# Reshaping a minibinder for a Nocardia DUF4254 protein

The target was a DUF4254 domain-containing protein from Nocardia.

Target sequence: MPRCRIADAGTGESKLPGKDLLLAAMRGMPHRSHPVLEAAAELAILHRCRAHSPGSPGDDEIDRQRAELVLAIDRFVLFVTPVPPGGAPLHTETIGTIVDRLAWHCTDAHITHADDEHAHGMAVLLLHKLADAYDELSEEVARGRRRLPSTFRP

Starting minibinder: SEEEFEKGMEVIFNILSKIREIIEESKGDKKKIAEGLQELIEDFGKNPEAKEALRKMLKNPNFREAFKDLLKFKLRKYGAEKAVDKLFDVVDN

Modelled complex:
Amino acid sequence: MPRCRIADAGTGESKLPGKDLLLAAMRGMPHRSHPVLEAAAELAILHRCRAHSPGSPGDDEIDRQRAELVLAIDRFVLFVTPVPPGGAPLHTETIGTIVDRLAWHCTDAHITHADDEHAHGMAVLLLHKLADAYDELSEEVARGRRRLPSTFRP
Amino acid sequence: SEEEFEKGMEVIFNILSKIREIIEESKGDKKKIAEGLQELIEDFGKNPEAKEALRKMLKNPNFREAFKDLLKFKLRKYGAEKAVDKLFDVVDN
Repeated sequence: MPRCRIADAGTGESKLPGKDLLLAAMRGMPHRSHPVLEAAAELAILHRCRAHSPGSPGDDEIDRQRAELVLAIDRFVLFVTPVPPGGAPLHTETIGTIVDRLAWHCTDAHITHADDEHAHGMAVLLLHKLADAYDELSEEVARGRRRLPSTFRP
Repeated sequence: SEEEFEKGMEVIFNILSKIREIIEESKGDKKKIAEGLQELIEDFGKNPEAKEALRKMLKNPNFREAFKDLLKFKLRKYGAEKAVDKLFDVVDN
């Protein structure tokens, strides 16, 4: 049986975790201790905190903490992925920004809209569309075929 | 080299895994977390192969800052951020 099936392309040997692992980590499921998965789980916690207490005095601190996690993800991505060729197409968002949006959508689907079947279904659909986009982008970045915005300069 | 990178990543995953175990087993008790982190740091300091593998990874300043920030973020709500500084001191020595 070929070892290069989808599981190998999207899992353990990849330097970036796949969407299924990210979503599981965001829901608090047991996950491997990968830096991106750890940051994603913390982002989900922050979004849940905001959803439970909107407009509280802690919202500015939550935003600052999310920015720290996004930056940590982006620095890790820079460290583990190849430098793309100069002509590679540029994507509009960083991996860390996309992971943060996934964490928000996870909270939106599973906390905010948990008891409204129509809104929940729509939120789950949007979550999975963004997750699919993450998988496509992360694969291209891992192969050096896509440039990311906001690469930090020395 | 690729072998050195994989060894360094394995050390990184192991440190993250042990921190998670400490937090879960301590059920958020800050005193138990501090004790567990002290043991982790002491055990790490007695492992020259793991120290060297991590030290090589930390030569990259982007990764060094990212790993440090992630660990501090995870430990902030338990008041244990100083343990990260101690771990990095052990790696650097």

All structures here were generated by computer, and each effect on binding was predicted from them rather than measured.

## Along helices 1 and 4

The first variant paired the binder mutations N62A and L70K, and it badly underperformed the starting design in silico. N62 had only grazed the target's R75 and L78, whereas L70 had nestled against its P35, E38 and A39. The variant could not be placed reliably. Burying a charge where leucine had sat is a plausible cause, though the mutations were not separated.

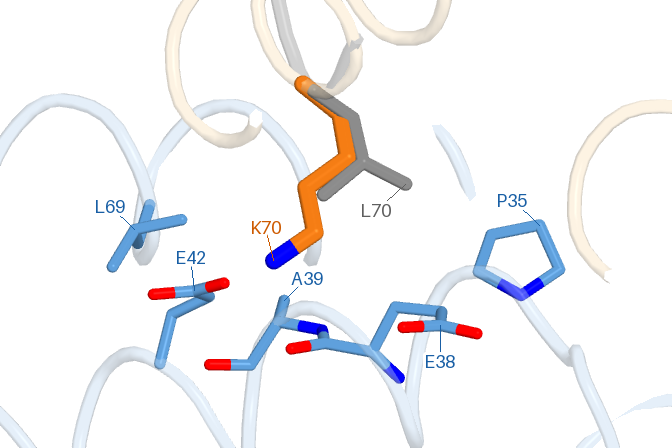
L70K laid onto the earlier design's pose, with the old side chain gray, the new one orange and target residues, including P35, E38 and A39, blue. Only one of the repeated predictions is pictured each time, with dashes for its possible hydrogen bonds; only those that persist from model to model count as bonds in the text.

I12Y with D69Y, also made on the starting design, was predicted to diminish binding sharply. I12 had lightly touched target P35, and D69 had formed a salt bridge with target R75. No dependable binding mode emerged, and either bulky tyrosine might have crowded the interface.

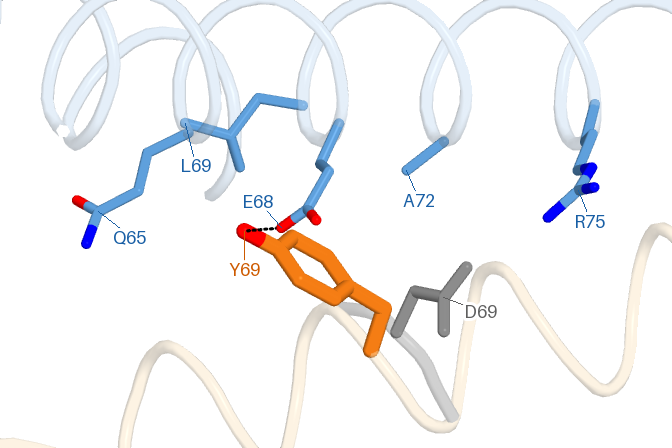
D69Y near target E68, A72 and R75.

With S17P, the modelled interaction got weaker. S17 in helix 1 had made a backbone hydrogen bond with target S33, and the variant's position on the target was uncertain. Proline lacks a backbone NH and may have distorted the helix beside this target loop.

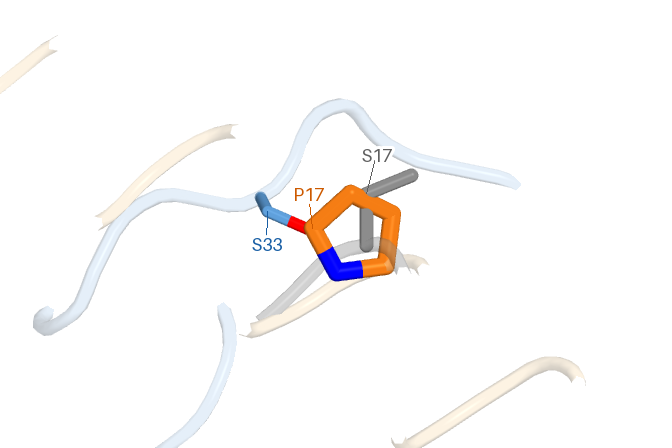
S17P beside target S33.

F73V outperformed the starting design by a wide margin in silico and became the working design. The helix 4 phenylalanine had rested on target E42, L46, Q65 and L69, while valine met Q65, E68 and L69. Elsewhere, the binder's F13, K74 and R76 gained contacts with target C4, E42 and E61, respectively. The smaller side chain may have let the binder settle more snugly.

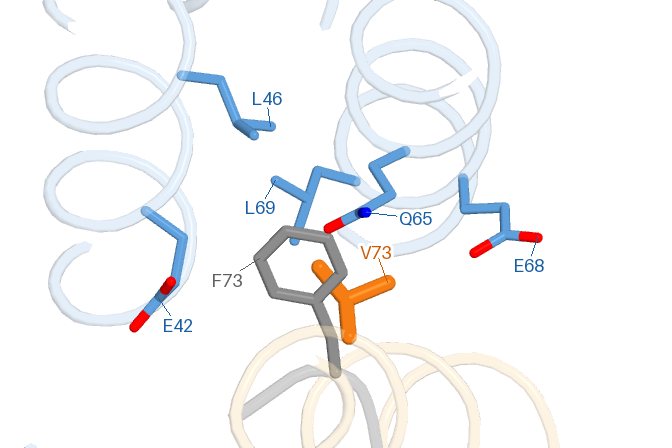
F73V among target E42, L46, Q65, E68 and L69.

R76K was predicted to be harmless but offered no gain, so it was not kept. Arginine had formed salt bridges with target E61 and E68 and leaned on Q65. Lysine held only the E61 bridge, and some helix 1 packing disappeared. Retaining a positive charge near these glutamates may have been enough.

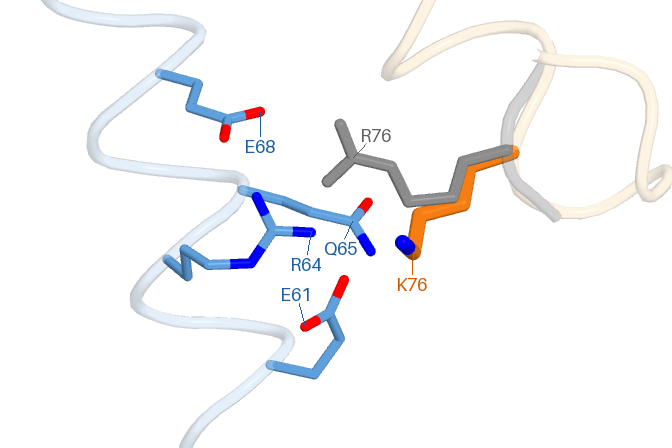
R76K facing target E61, Q65 and E68.

Combining E6D with D69Y made the modelled interaction much weaker. Position 6 lost its salt bridge to target R3. D69 had by now only brushed target A72 and R75, and the tyrosine lay on L71 instead, while the binder's F13, L16 and V73 all lost some packing. Both variants containing Y69 fared poorly, which casts suspicion on the ring without isolating it.

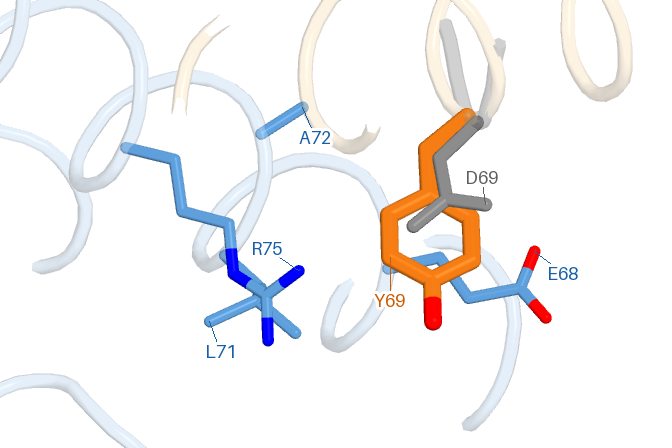
D69Y alongside target E68, L71, A72 and R75.

L16S was predicted to be very harmful. The helix 1 leucine had covered target H34, P35 and E38, and no convincing complex was found without it. Small, polar serine probably could not replace that nonpolar packing.

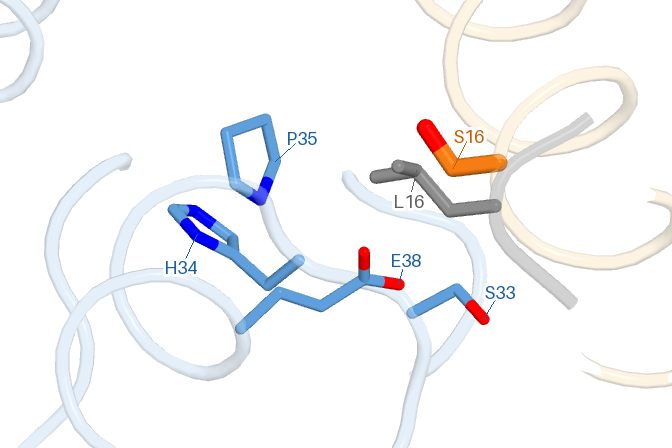
L16S opposite target H34, P35 and E38.

## Around target F79 and across helix 4

N60W, in the binder loop before helix 4, greatly underperformed the working design in silico. Tryptophan kept asparagine's contact with target F79 and also reached M1, but the binder's F13 and L16 lost touch with target C4 and H34. The large ring may have shifted the binder at the expense of helix 1.

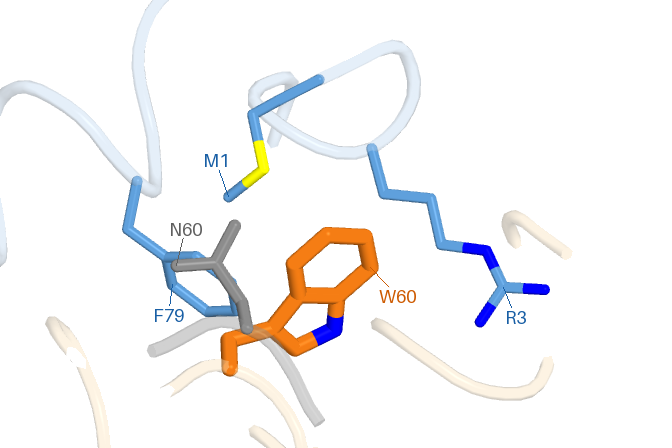
N60W with target M1, R3 and F79.

Together, D69V and K77R were predicted to boost binding, and both entered the working design. Valine sat against target E68, where aspartate had only skimmed A72 and R75. Arginine preserved lysine's salt bridge with target E42 and added contact with I45. Either gain in packing could account for the result.

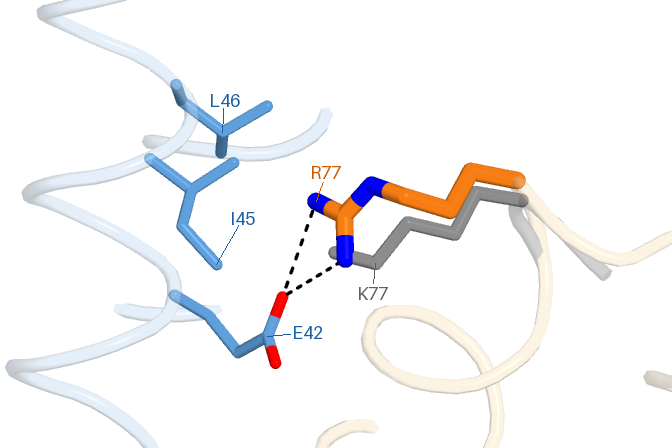
K77R next to target E42, I45 and L46.

The modelled interaction weakened with R77N. Asparagine made no lasting contact, giving up both the bridge to target E42 and the packing against I45. It was probably too short to reach them, and it had no charge to attract the glutamate.

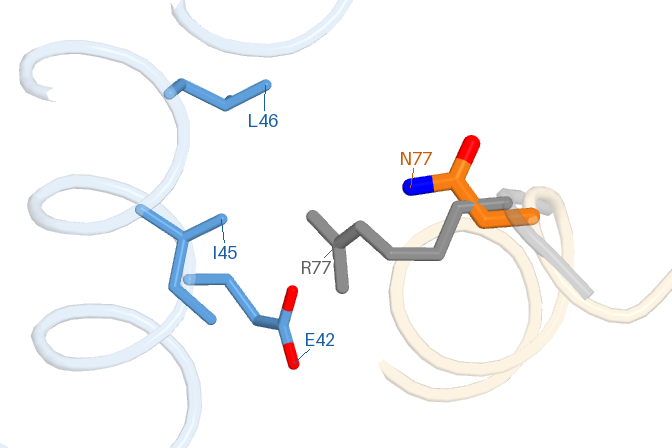
R77N near target E42, I45 and L46.

A variant carrying E2L and F63T underperformed in silico. Position 2 lost just a glancing contact with target A9. F63 had lain against target F76 and F79, but threonine reached only F79, and the binder's A66 parted from target R75. Thinner coverage of the aromatic patch seems the likelier cause, although E2L may have contributed.

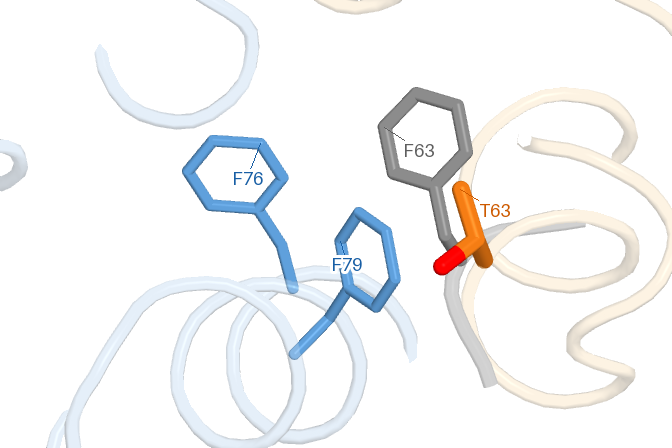
F63T beside target F76 and F79.

M57I plus N60Q was predicted to diminish binding. Both positions, one in helix 3 and one in the following loop, touched target F79 before and after, so their own contacts do not explain the decline. The binder's nearby N62 did lose a hydrogen bond to target R75, perhaps reflecting a local shift.

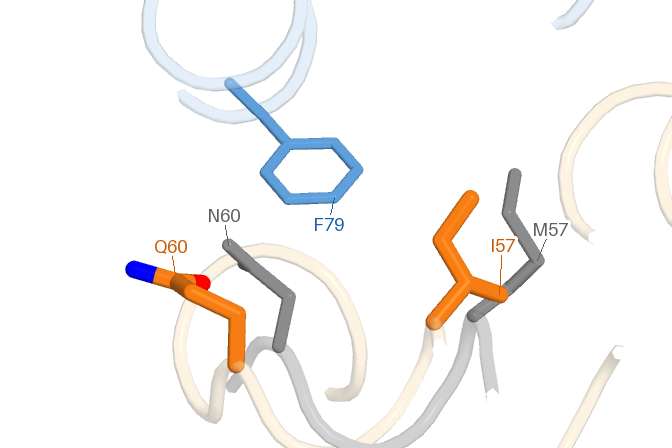
M57I and N60Q around target F79.

## The target's H31–H34 loop and the helix that follows

The pair E2Q and R20A was predicted to be harmful. Position 2 traded a faint contact with target A9 for another with K15. R20 had made a hydrogen bond to target S33 and a salt bridge to E38, and alanine made neither. That loss may have mattered, but R20A was not tested alone.

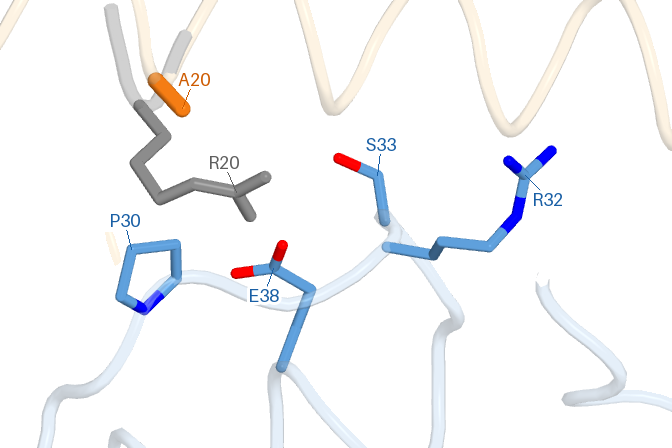
R20A near target R32, S33 and E38.

L70A left the modelled interaction far weaker. Leucine had fitted against target P35, E38 and A39, whereas alanine scarcely reached L69 and A72, and the binder's R77 came away from target I45. Together with the earlier lysine variant, this suggests that the site needs a substantial nonpolar side chain.

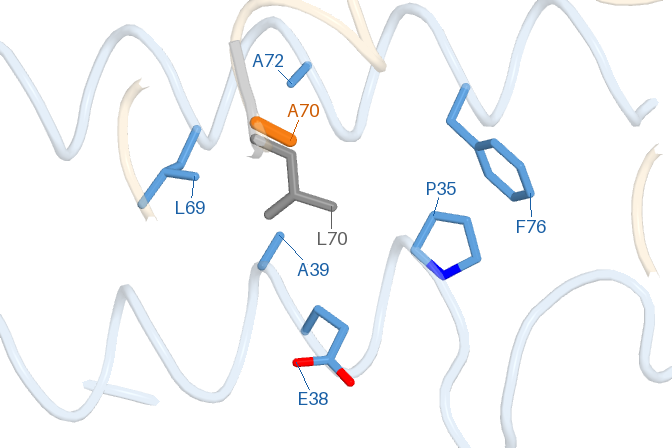
L70A among target P35, E38, A39, L69 and A72.

F13E with E65L outperformed the working design in silico, and both mutations were carried forward. F13 had rested on target H34 and P35, while glutamate lay along R32, S33 and H34 and formed a salt bridge with R32. Leucine at 65 kept the contact with target R75 and added L71.

The binder's N62 also gained packing against target L78, though S17 lost its hydrogen bond to target S33 and R77 its contact with target I45. The new charge pair, the extra nonpolar contact or both may have outweighed those losses.

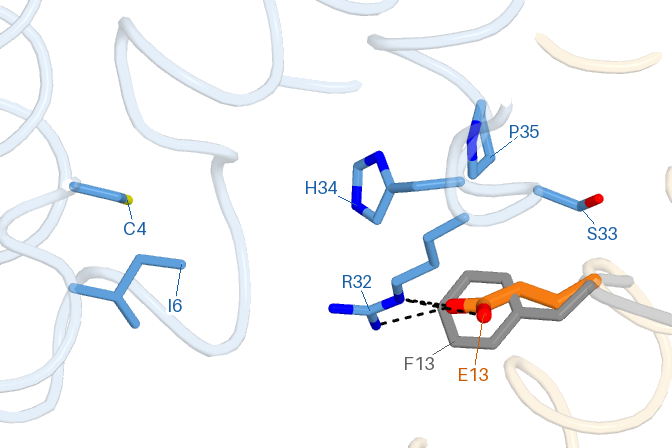
F13E alongside target R32, S33, H34 and P35.

R20P left predicted binding about the same and was not adopted. Arginine had made hydrogen bonds to target H31 and S33 and a salt bridge to E38, while proline had no steady partner. The contacts do not explain this tolerance. Perhaps the binder's new E13 now helped hold the loop, or R20A had not been the cause of the earlier decline.

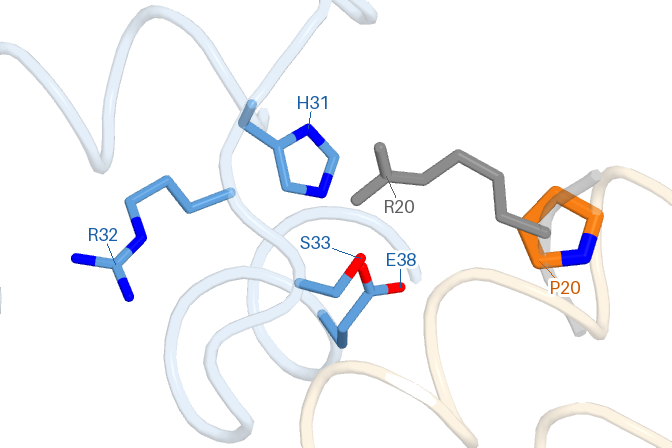
R20P facing target H31, S33 and E38.

R77Q was predicted to be neutral, and the working design kept its arginine. Glutamine gave up the salt bridge to target E42 without finding another partner. Unlike R77N, this mutation had no contact with target I45 to lose, so that packing may have mattered more than the charge pair.

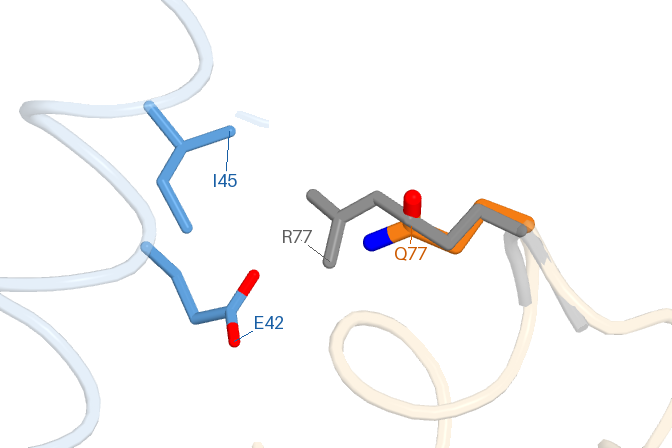
R77Q beside target E42 and I45.

## The interface as a whole

The best design carried F13E, E65L, D69V, F73V and K77R. It far outperformed the starting design in silico, and its interface was predicted with confidence.

Final minibinder: SEEEFEKGMEVIENILSKIREIIEESKGDKKKIAEGLQELIEDFGKNPEAKEALRKMLKNPNFRLAFKVLLKVKLRRYGAEKAVDKLFDVVDN

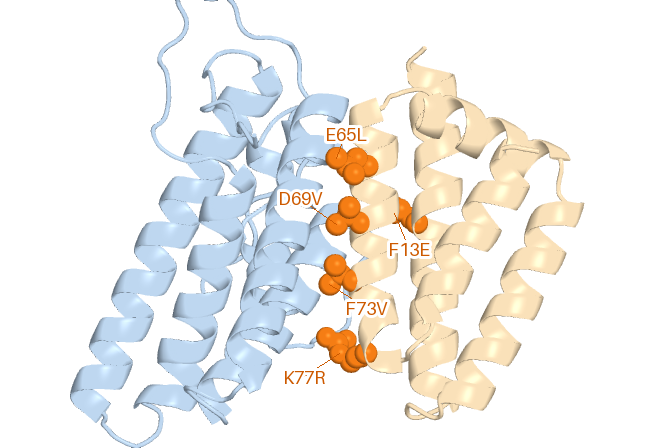
The final complex, with the target pale blue, the binder pale orange and the side chains that differ from the start as orange spheres.

Against this target, the predictions favor leucine-sized nonpolar side chains at binder positions 16 and 70, both covering target P35 and E38, and a compact valine over phenylalanine at 73. Single mutations support each of these choices. The target's F76 and F79 formed another patch, covered by the binder's F5, M9, M57, N60 and F63, and every variant that altered 57, 60 or 63 underperformed in silico.

With less certainty, because the mutations came in pairs, the predictions favor glutamate at 13 facing target R32, leucine at 65, valine at 69 and arginine at 77. Either arginine or lysine suited position 76, near target E61. The salt bridges from binder positions 20 and 77 appeared individually dispensable in the final design.

The predictions argue against shrinking L16 or L70, putting proline at 17 or placing tryptophan at 60, and more tentatively against lysine at 70 or tyrosine at 69.